The target is a DUF7661 domain-containing protein from Burkholderiaceae.

Target sequence: MSQPFLFDVFGRIMLIEASEDGWAAFYVGQDGKRRRADFQIPGSIDGDELAQYLDDLFHEDASPARPSVVPLPGDTGDGN

Starting nanobody, numbered sequentially along the chain: QVQLVESGGSLVQPGGSLRLSCAASGRTSNIFFMGWFRQAPGKEREFVAAIMWVNGDANYADSAKGRFTLSRDNTKNTVYLQMNSLKPDDTAVYYCAALTWVRDTTDEENYDYWGQGTQVTVSS

The two are predicted to dock like this:
């Protein structure tokens, strides 16, 4: 798994990368720099389950403007 | 492929205001940040401002803070750089750029697409 995932987690942008121990999570700042999050996602969670996992983990941050976690387009090589 | 077209560059007096536009076309769904850089004669190109496409959060160089405001139009794939209190030191060619991944927005080498530039001249 070489492609990271991106999510809008109730207004905070997160980047999720596969690792040997599960998934590494990073917050993405408005300057484009990433900072390691203070939690890990278990490897038993599949890539297609990440959005729901983050939604459950951060559900108290939901708002009318942002009622759920939203997957964002990744760097999938759509032109390089 | 993304195309970027800047407009709005002009001659303006010190203390004046100017609004630059950058319209994106093509495969714009992959844009993560839109940025503005500028290059004055004899100087290296420098970061001015960038805006996150999905949420509109903006980041500014120190020289732009308090005077420049970057915004986007959700419906037109266009960003606007409002420049107020212009000074002769702001004279430069201003370039719009698009960054398609999560990378440091202040580093010009991270940007994948560039416009042709628009000249801003601040002179009495």
């Amino acid at each position: 798994m070489s492609q990271p995932f991106l999510f809008d987690v109730f207004g905070r942008i997160m980047l999720i990368e596969a690792s040997e121990d599960g998934w590494a999570a990073f917050y993405v700042g408005q300057d484009g720099k990433r900072r390691r999050a203070d939690f890990q996602i278990p490897g038993s969670i599949d890539g297609d389950e990440l959005a729901q996992y983050l939604d459950d983990l951060f559900h108290e941050d939901a708002s009318p403007a942002r009622p759920s976690v939203v997957p964002l387009p990744g760097d999938t090589g759509d032109g390089n | 492929q993304v195309q970027l077209v800047e407009s709005g560059g002009s001659l303006v007096q010190p203390g004046g205001s100017l609004r630059l536009s950058c319209a994106a076309s093509g495969r714009t769904s992959n844009i993560f940040f839109m940025g503005w850089f500028r290059q004055a004669p004899g100087k290296e190109r420098e970061f001015v401002a960038a805006i996150m496409w999905v949420n509109g959060d903006a980041n500014y160089a120190d020289s732009a803070k308090g005077r420049f405001t970057l915004s986007r139009d959700n419906t037109k794939n266009t960003v606007y750089l409002q420049m107020n209190s212009l000074k002769p030191d702001d004279t430069a060619v201003y370039y719009c750029a698009a960054l398609t991944w999560v990378r440091d927005t202040t580093d010009e080498e991270n940007y994948d697409y560039w416009g042709q530039g628009t000249q801003v001249t601040v002179s009495s």

All structures and outcomes here are predicted by a model, and none has been measured.

## Candidate 1

Problem: The starting design is the first reference. Its N30, in CDR1, grazes target D78, while T105, in CDR3, packs against target D31 and hydrogen-bonds to its backbone. What does N30->R/T105->Y do?

Solution: Predicted affinity decreases sharply, and the model finds no reliable pose. Tyrosine may be too bulky so close to the target backbone, though the two mutations are not separated.

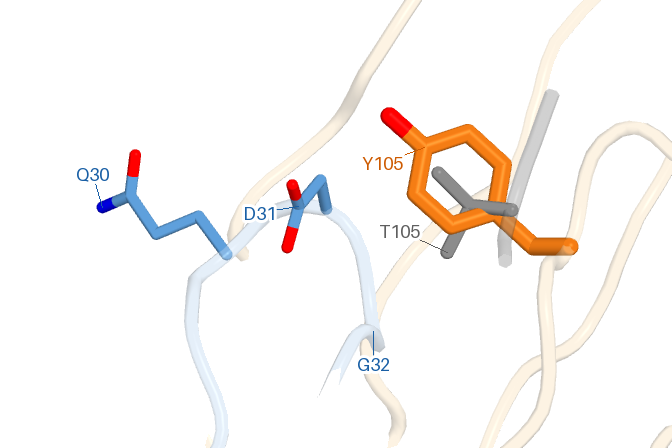
T105->Y beside target Q30, D31 and G32, with the old side chain gray, the new one orange and the target blue. Dashes in these pictures mark polar contacts in a single prediction; some don't hold up in repeat predictions, and the text doesn't count them.

## Candidate 2

Problem: Binder T105 lies against target D31, and T100, also in CDR3, has no lasting contact. How does T100->L/T105->V fare?

Solution: It is superior by the score and becomes the reference. V105 gives up the hydroxyl's hydrogen bond but keeps the packing and the backbone-to-backbone bond with target D31, so a compact shape seems sufficient. L100 makes no steady contact, and binder F32 gains packing on target V28. Neither mutation can claim the gain alone.

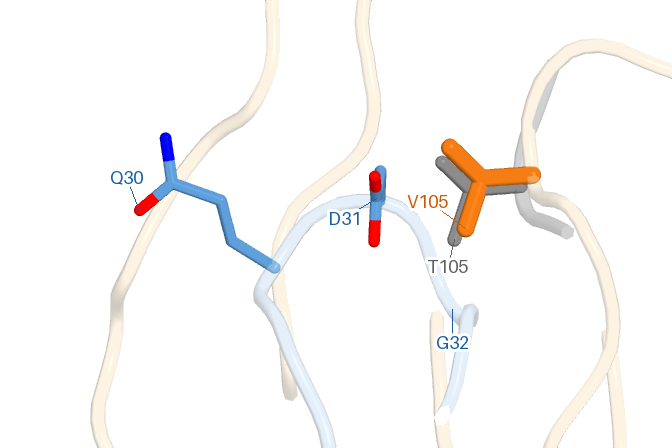
T105->V beside target Q30, D31 and G32.

## Candidate 3

Problem: Binder F33, in CDR1, rests on target Q30 and G32. In CDR3, W101 covers target P4, L6, G74 and D75, while Y113 has no stable contact. What follows from F33->I/W101->M/Y113->W?

Solution: By the model, this candidate is far less likely to bind. None of the new residues holds a contact, and binder N59 leaves target D31. Losing two broad rings from the interface is the probable cost.

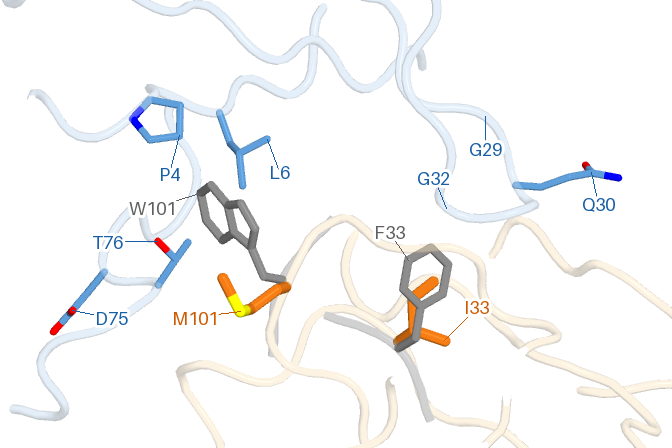
W101->M and F33->I, with target P4, L6, Q30, G32 and D75.

## Candidate 4

Problem: Binder R27, in CDR1, now has no steady partner. The backbone of A58, in CDR2, bonds to target Q30, and V105 sits on target D31. What about R27->T/A58->N/V105->Y?

Solution: The result is greatly inferior by the score, with no dependable pose. Tyrosine at 105 has now accompanied two such collapses, which suggests crowding without proving it.

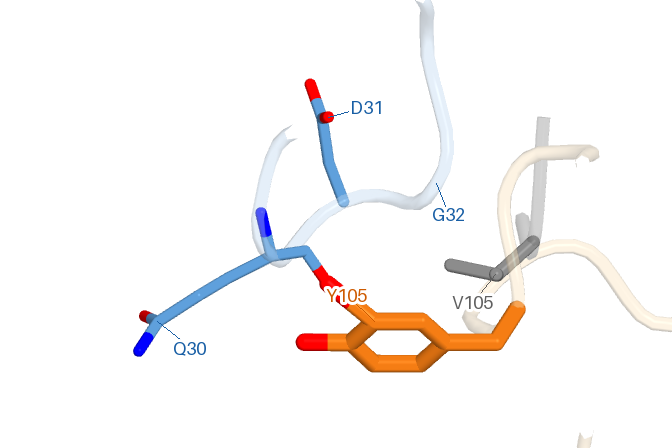
V105->Y beside target Q30, D31 and G32.

## Candidate 5

Problem: Binder F33 packs on target Q30 and G32, and R103, in CDR3, pairs its backbone with that same glycine. Where does F33->L/R103->I lead?

Solution: It leads to a steep decrease in predicted affinity, and the binder cannot be placed with confidence. Leucine may be a poor substitute for a flat ring lying over glycine, or branched isoleucine may disturb the backbone pairing.

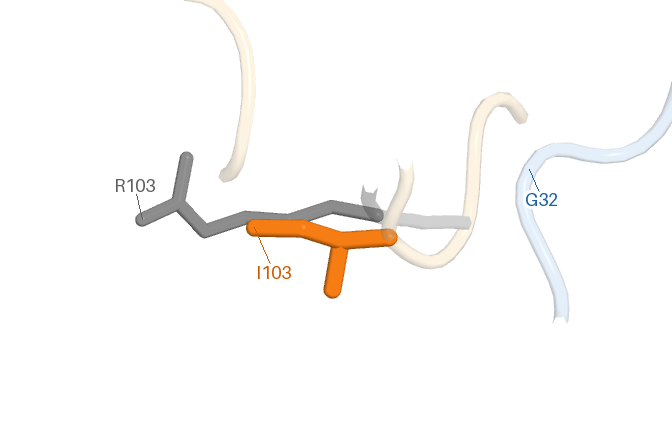
R103->I near target G32, with the variant laid onto the reference's pose.

## Candidate 6

Problem: Binder F32, in CDR1, packs on target L6 and V28. In CDR3, L99 has no regular contact and V105 meets target D31. How does F32->L/L99->Q/V105->T compare?

Solution: Predicted affinity is about unchanged, so the reference stays. L32 only brushes target L6 and L72, Q99 finds no partner, and T105 restores the extra bond to the target D31 backbone. Binder V102 loses target L15, while binder N30, M52 and V54 reach target P73, Q30 and R66, respectively. These changes may offset one another.

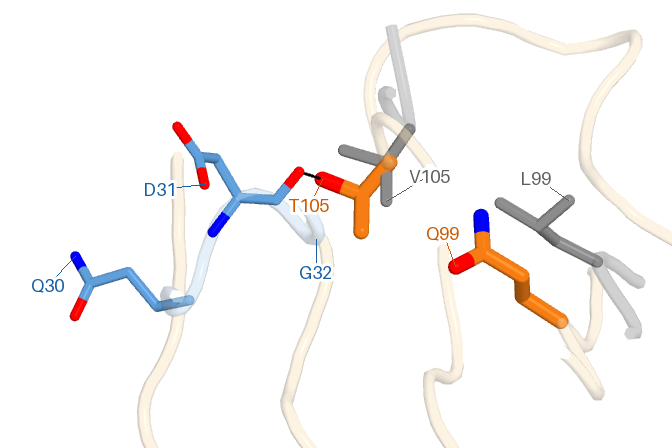
V105->T and L99->Q, with target Q30, D31 and G32.

## Candidate 7

Problem: Binder D57, in CDR2, skims target Q30, and W101 spans target P4, L6, G74 and D75. What is the effect of D57->E/W101->H?

Solution: The two designs are level by the score, and the reference stands. E57 still just skims target Q30. H101 covers less surface but packs on target D75 and hydrogen-bonds to it, so a polar ring beside this acid may compensate for the lost bulk.

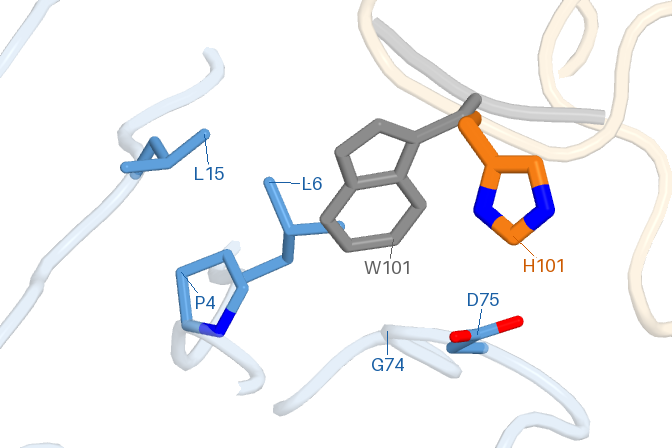
W101->H among target P4, L6, L15, G74 and D75.

## Candidate 8

Problem: Binder A58 and R103 both bond through their backbones, to target Q30 and G32 respectively. What happens with A58->T/R103->G?

Solution: Predicted affinity increases, and both mutations enter the reference. The two backbone bonds survive, as they need no particular side chain. Binder F32 gains target I13, while N59 loses target D31. Glycine might let CDR3 settle more easily, but the contacts do not show which mutation helps.

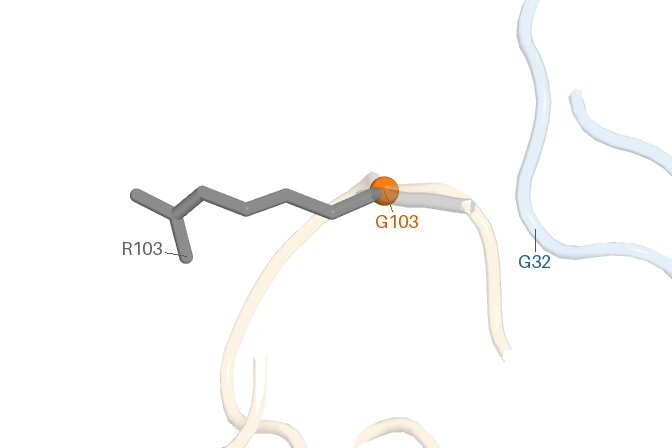
R103->G beside target G32.

## Candidate 9

Problem: Binder N30 lightly touches target P73 and D78, as D57 does target Q30. What comes of N30->S/D57->E?

Solution: The model finds it about as likely to bind, and the reference is kept. S30 grazes only target P73, and E57 stays marginal. Binder W101 also lets go of target G74 and D75, which suggests that these loop contacts contribute little.

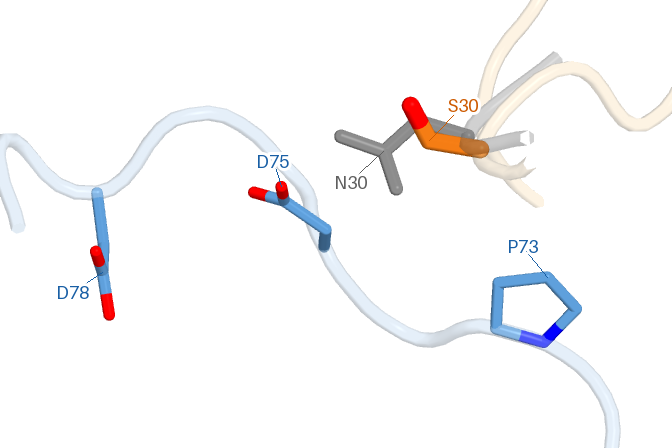
N30->S near target P73, D75 and D78.

## Candidate 10

Problem: Binder N30 is at the edge of target P73 and D78, and F32 packs on target L6, I13 and V28. W101 covers target P4, L6, L15, G74 and D75. How does N30->R/F32->L/W101->H turn out?

Solution: This candidate is more likely to bind, by the model, and becomes the reference. R30 packs on target P73 and forms a salt bridge with target D78. L32 only grazes target L6, I13 and L72, and H101 rests on target D75. Binder F33, M52 and V54 gain target V28, G29 and D8, respectively, so the smaller side chains may let their neighbors sit closer. No single mutation is isolated.

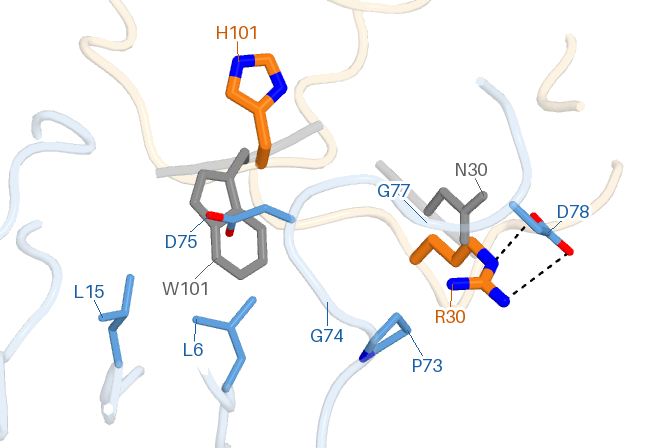
W101->H and N30->R, with target L6, L15, P73, D75 and D78.

## Candidate 11

Problem: In CDR3, V102 packs on target L15 and V28, V105 lies on target D31, and Y113 has no steady contact. What does V102->N/V105->T/Y113->R bring?

Solution: Predicted affinity decreases. N102 touches the same hydrophobic pair, T105 adds its bond to the target D31 backbone, and R113 finds no partner. A plausible cost is the polar amide at 102, which gives up water for neighbors whose side chains cannot hydrogen-bond.

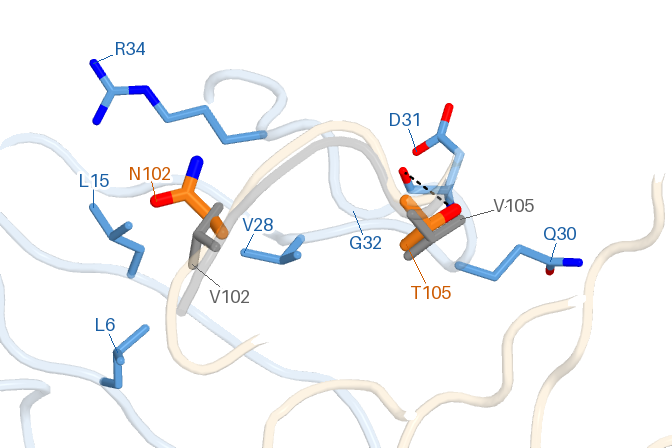
V102->N and V105->T, with target L15, V28, Q30, D31 and G32.

## Candidate 12

Problem: Binder R30 packs on target P73 and pairs with the charge of target D78, while D57 now packs on target Q30. What follows from R30->S/D57->E?

Solution: By the score, little changes, and the reference remains. The salt bridge is gone, and S30 and E57 merely brush target P73 and Q30. That bridge therefore seems dispensable, perhaps because water competes for charges on a loop.

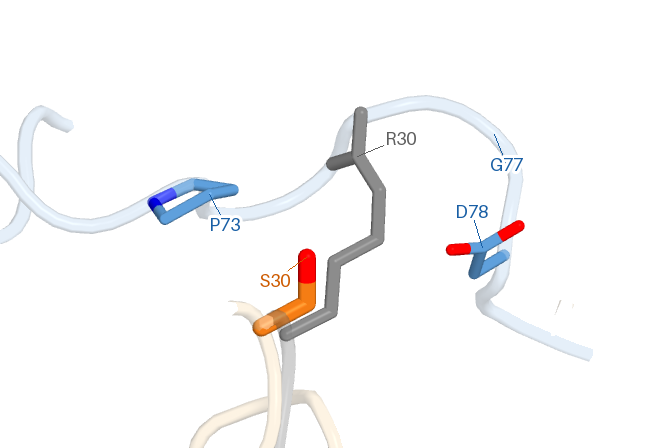
R30->S near target P73, G77 and D78.

## Candidate 13

Problem: Binder L32 grazes target L6, I13 and L72, and F33 lies across target V28, Q30 and G32. How does L32->F/F33->I fare?

Solution: It is much less likely to bind, by the model. F32 regains packing on target L6, I13 and V28, but I33 scarcely reaches target G32. Binder R30 and M52 lose packing, and N55 shifts from target G11 to I13. Earlier references carried F32, so the missing ring at 33 is the likelier cause.

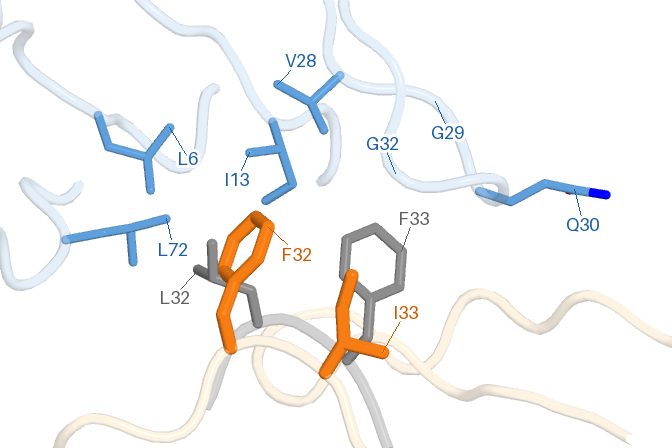
L32->F and F33->I, with target L6, I13, V28, Q30, G32 and L72.

## Candidate 14

Problem: Binder S29, in CDR1, has a faint contact with target P73, and G103 pairs its backbone with target G32. What about S29->I/G103->A?

Solution: Predicted affinity holds steady, as does the reference. I29 remains peripheral and A103 keeps the backbone bond, so glycine's flexibility appears unnecessary there.

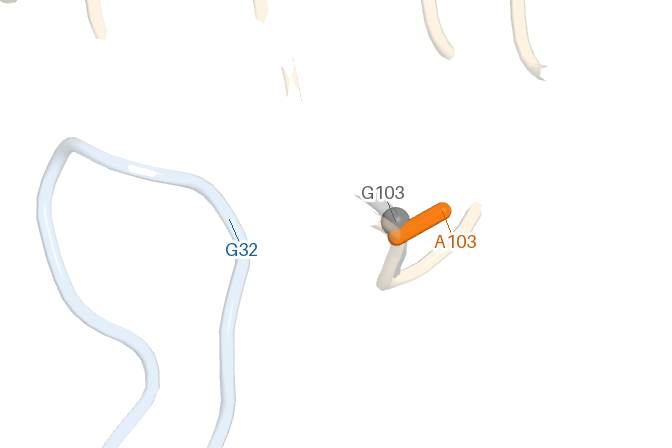
G103->A beside target G32.

## Candidate 15

Problem: Binder N55, in CDR2, packs on target G11 and hydrogen-bonds to its backbone, while V105 contacts target D31. What is the effect of N55->V/V105->T?

Solution: The candidate is inferior by the score. V55 packs on target G11 and I13 but cannot make the hydrogen bond, and binder V54 loses target D8 and I13. Binder R30 also leaves target P73. T105's extra bond and new packing by binder L32 and N59 do not make up the difference. The amide at 55 may position CDR2, although T105 could share the responsibility.

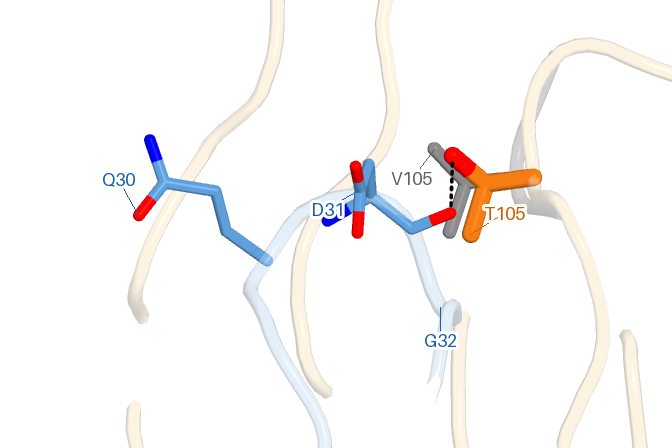
V105->T beside target Q30, D31 and G32.

## Candidate 16

Problem: Binder T58 bonds through its backbone to target Q30, and V105 both bonds to and packs on target D31. Where does T58->V/V105->N lead?

Solution: Modelled binding is about equally likely, and the reference is retained. Both backbone bonds persist, N105 adds one to the backbone of target Q30, and binder N59 returns to target D31. Position 105 seems to accept modest side chains, whether polar or not.

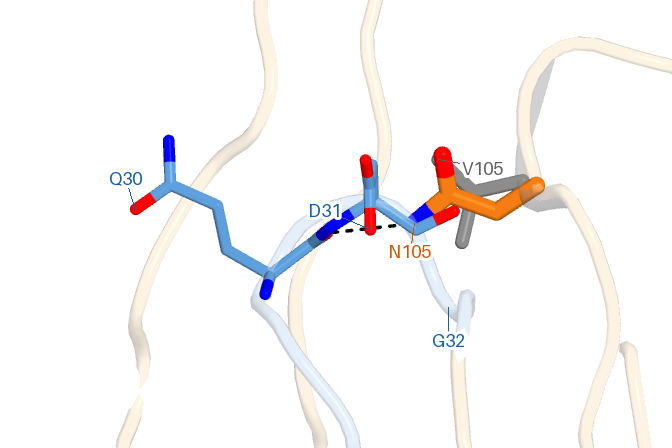
V105->N beside target Q30, D31 and G32.

## Candidate 17

Problem: Binder L32 brushes target L6, I13 and L72, and D104, in CDR3, packs on target K33 and forms a salt bridge with it. What does L32->A/D104->Q do?

Solution: There is a large decrease in predicted affinity. Q104 still packs on the lysine but has no charge to pair with it, A32 makes no steady contact, and binder N55 loses its packing on target G11. The lost bridge is a natural suspect, though alanine may also leave a gap.

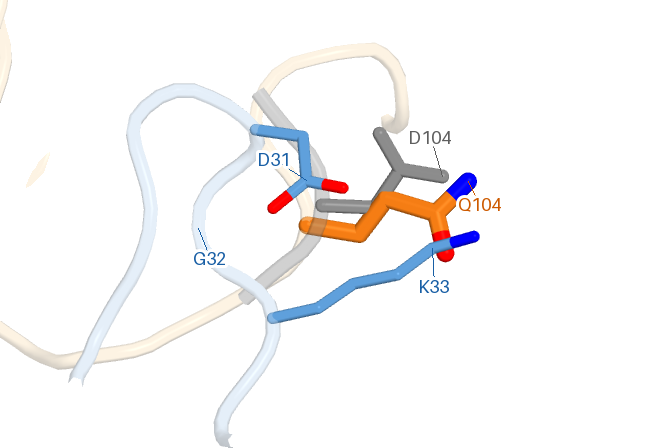
D104->Q beside target D31, G32 and K33.

## The overall best

Candidate 10 is the best design, carrying N30->R/F32->L/A58->T/T100->L/W101->H/R103->G/T105->V. It is far superior to the start by the score, although its predicted interface is only moderately confident.

Final sequence: QVQLVESGGSLVQPGGSLRLSCAASGRTSRILFMGWFRQAPGKEREFVAAIMWVNGDTNYADSAKGRFTLSRDNTKNTVYLQMNSLKPDDTAVYYCAALLHVGDVTDEENYDYWGQGTQVTVSS

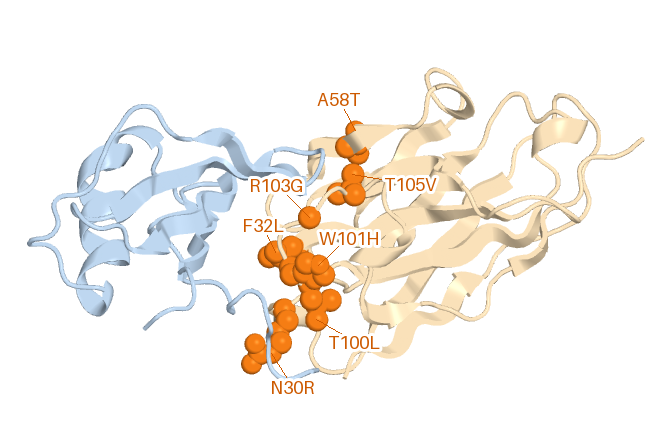
The final complex, with the target pale blue, the binder pale orange and side chains that differ from the start as orange spheres.

## What the target wants

The predictions favor a binder that grips the target from V28 to K33. That means phenylalanine at binder position 33, a hydrophobic residue at 102 against target L15 and V28, and an acid at 104 facing target K33. Binder positions 58, 103 and 105 supply backbone bonds and do well with small side chains. In CDR2, the favored designs keep M52 and V54 on target I13 and an amide at 55 beside target G11.

There is more freedom at binder positions 29, 30 and 57, while 32 accepts leucine or phenylalanine and 101 accepts histidine or tryptophan. The changes to avoid are an aliphatic residue at 33 and tyrosine at 105 and, less certainly, a polar residue at 102, valine at 55, and alanine at 32 together with a neutral 104. All were tested alongside other mutations, so these preferences remain inferences.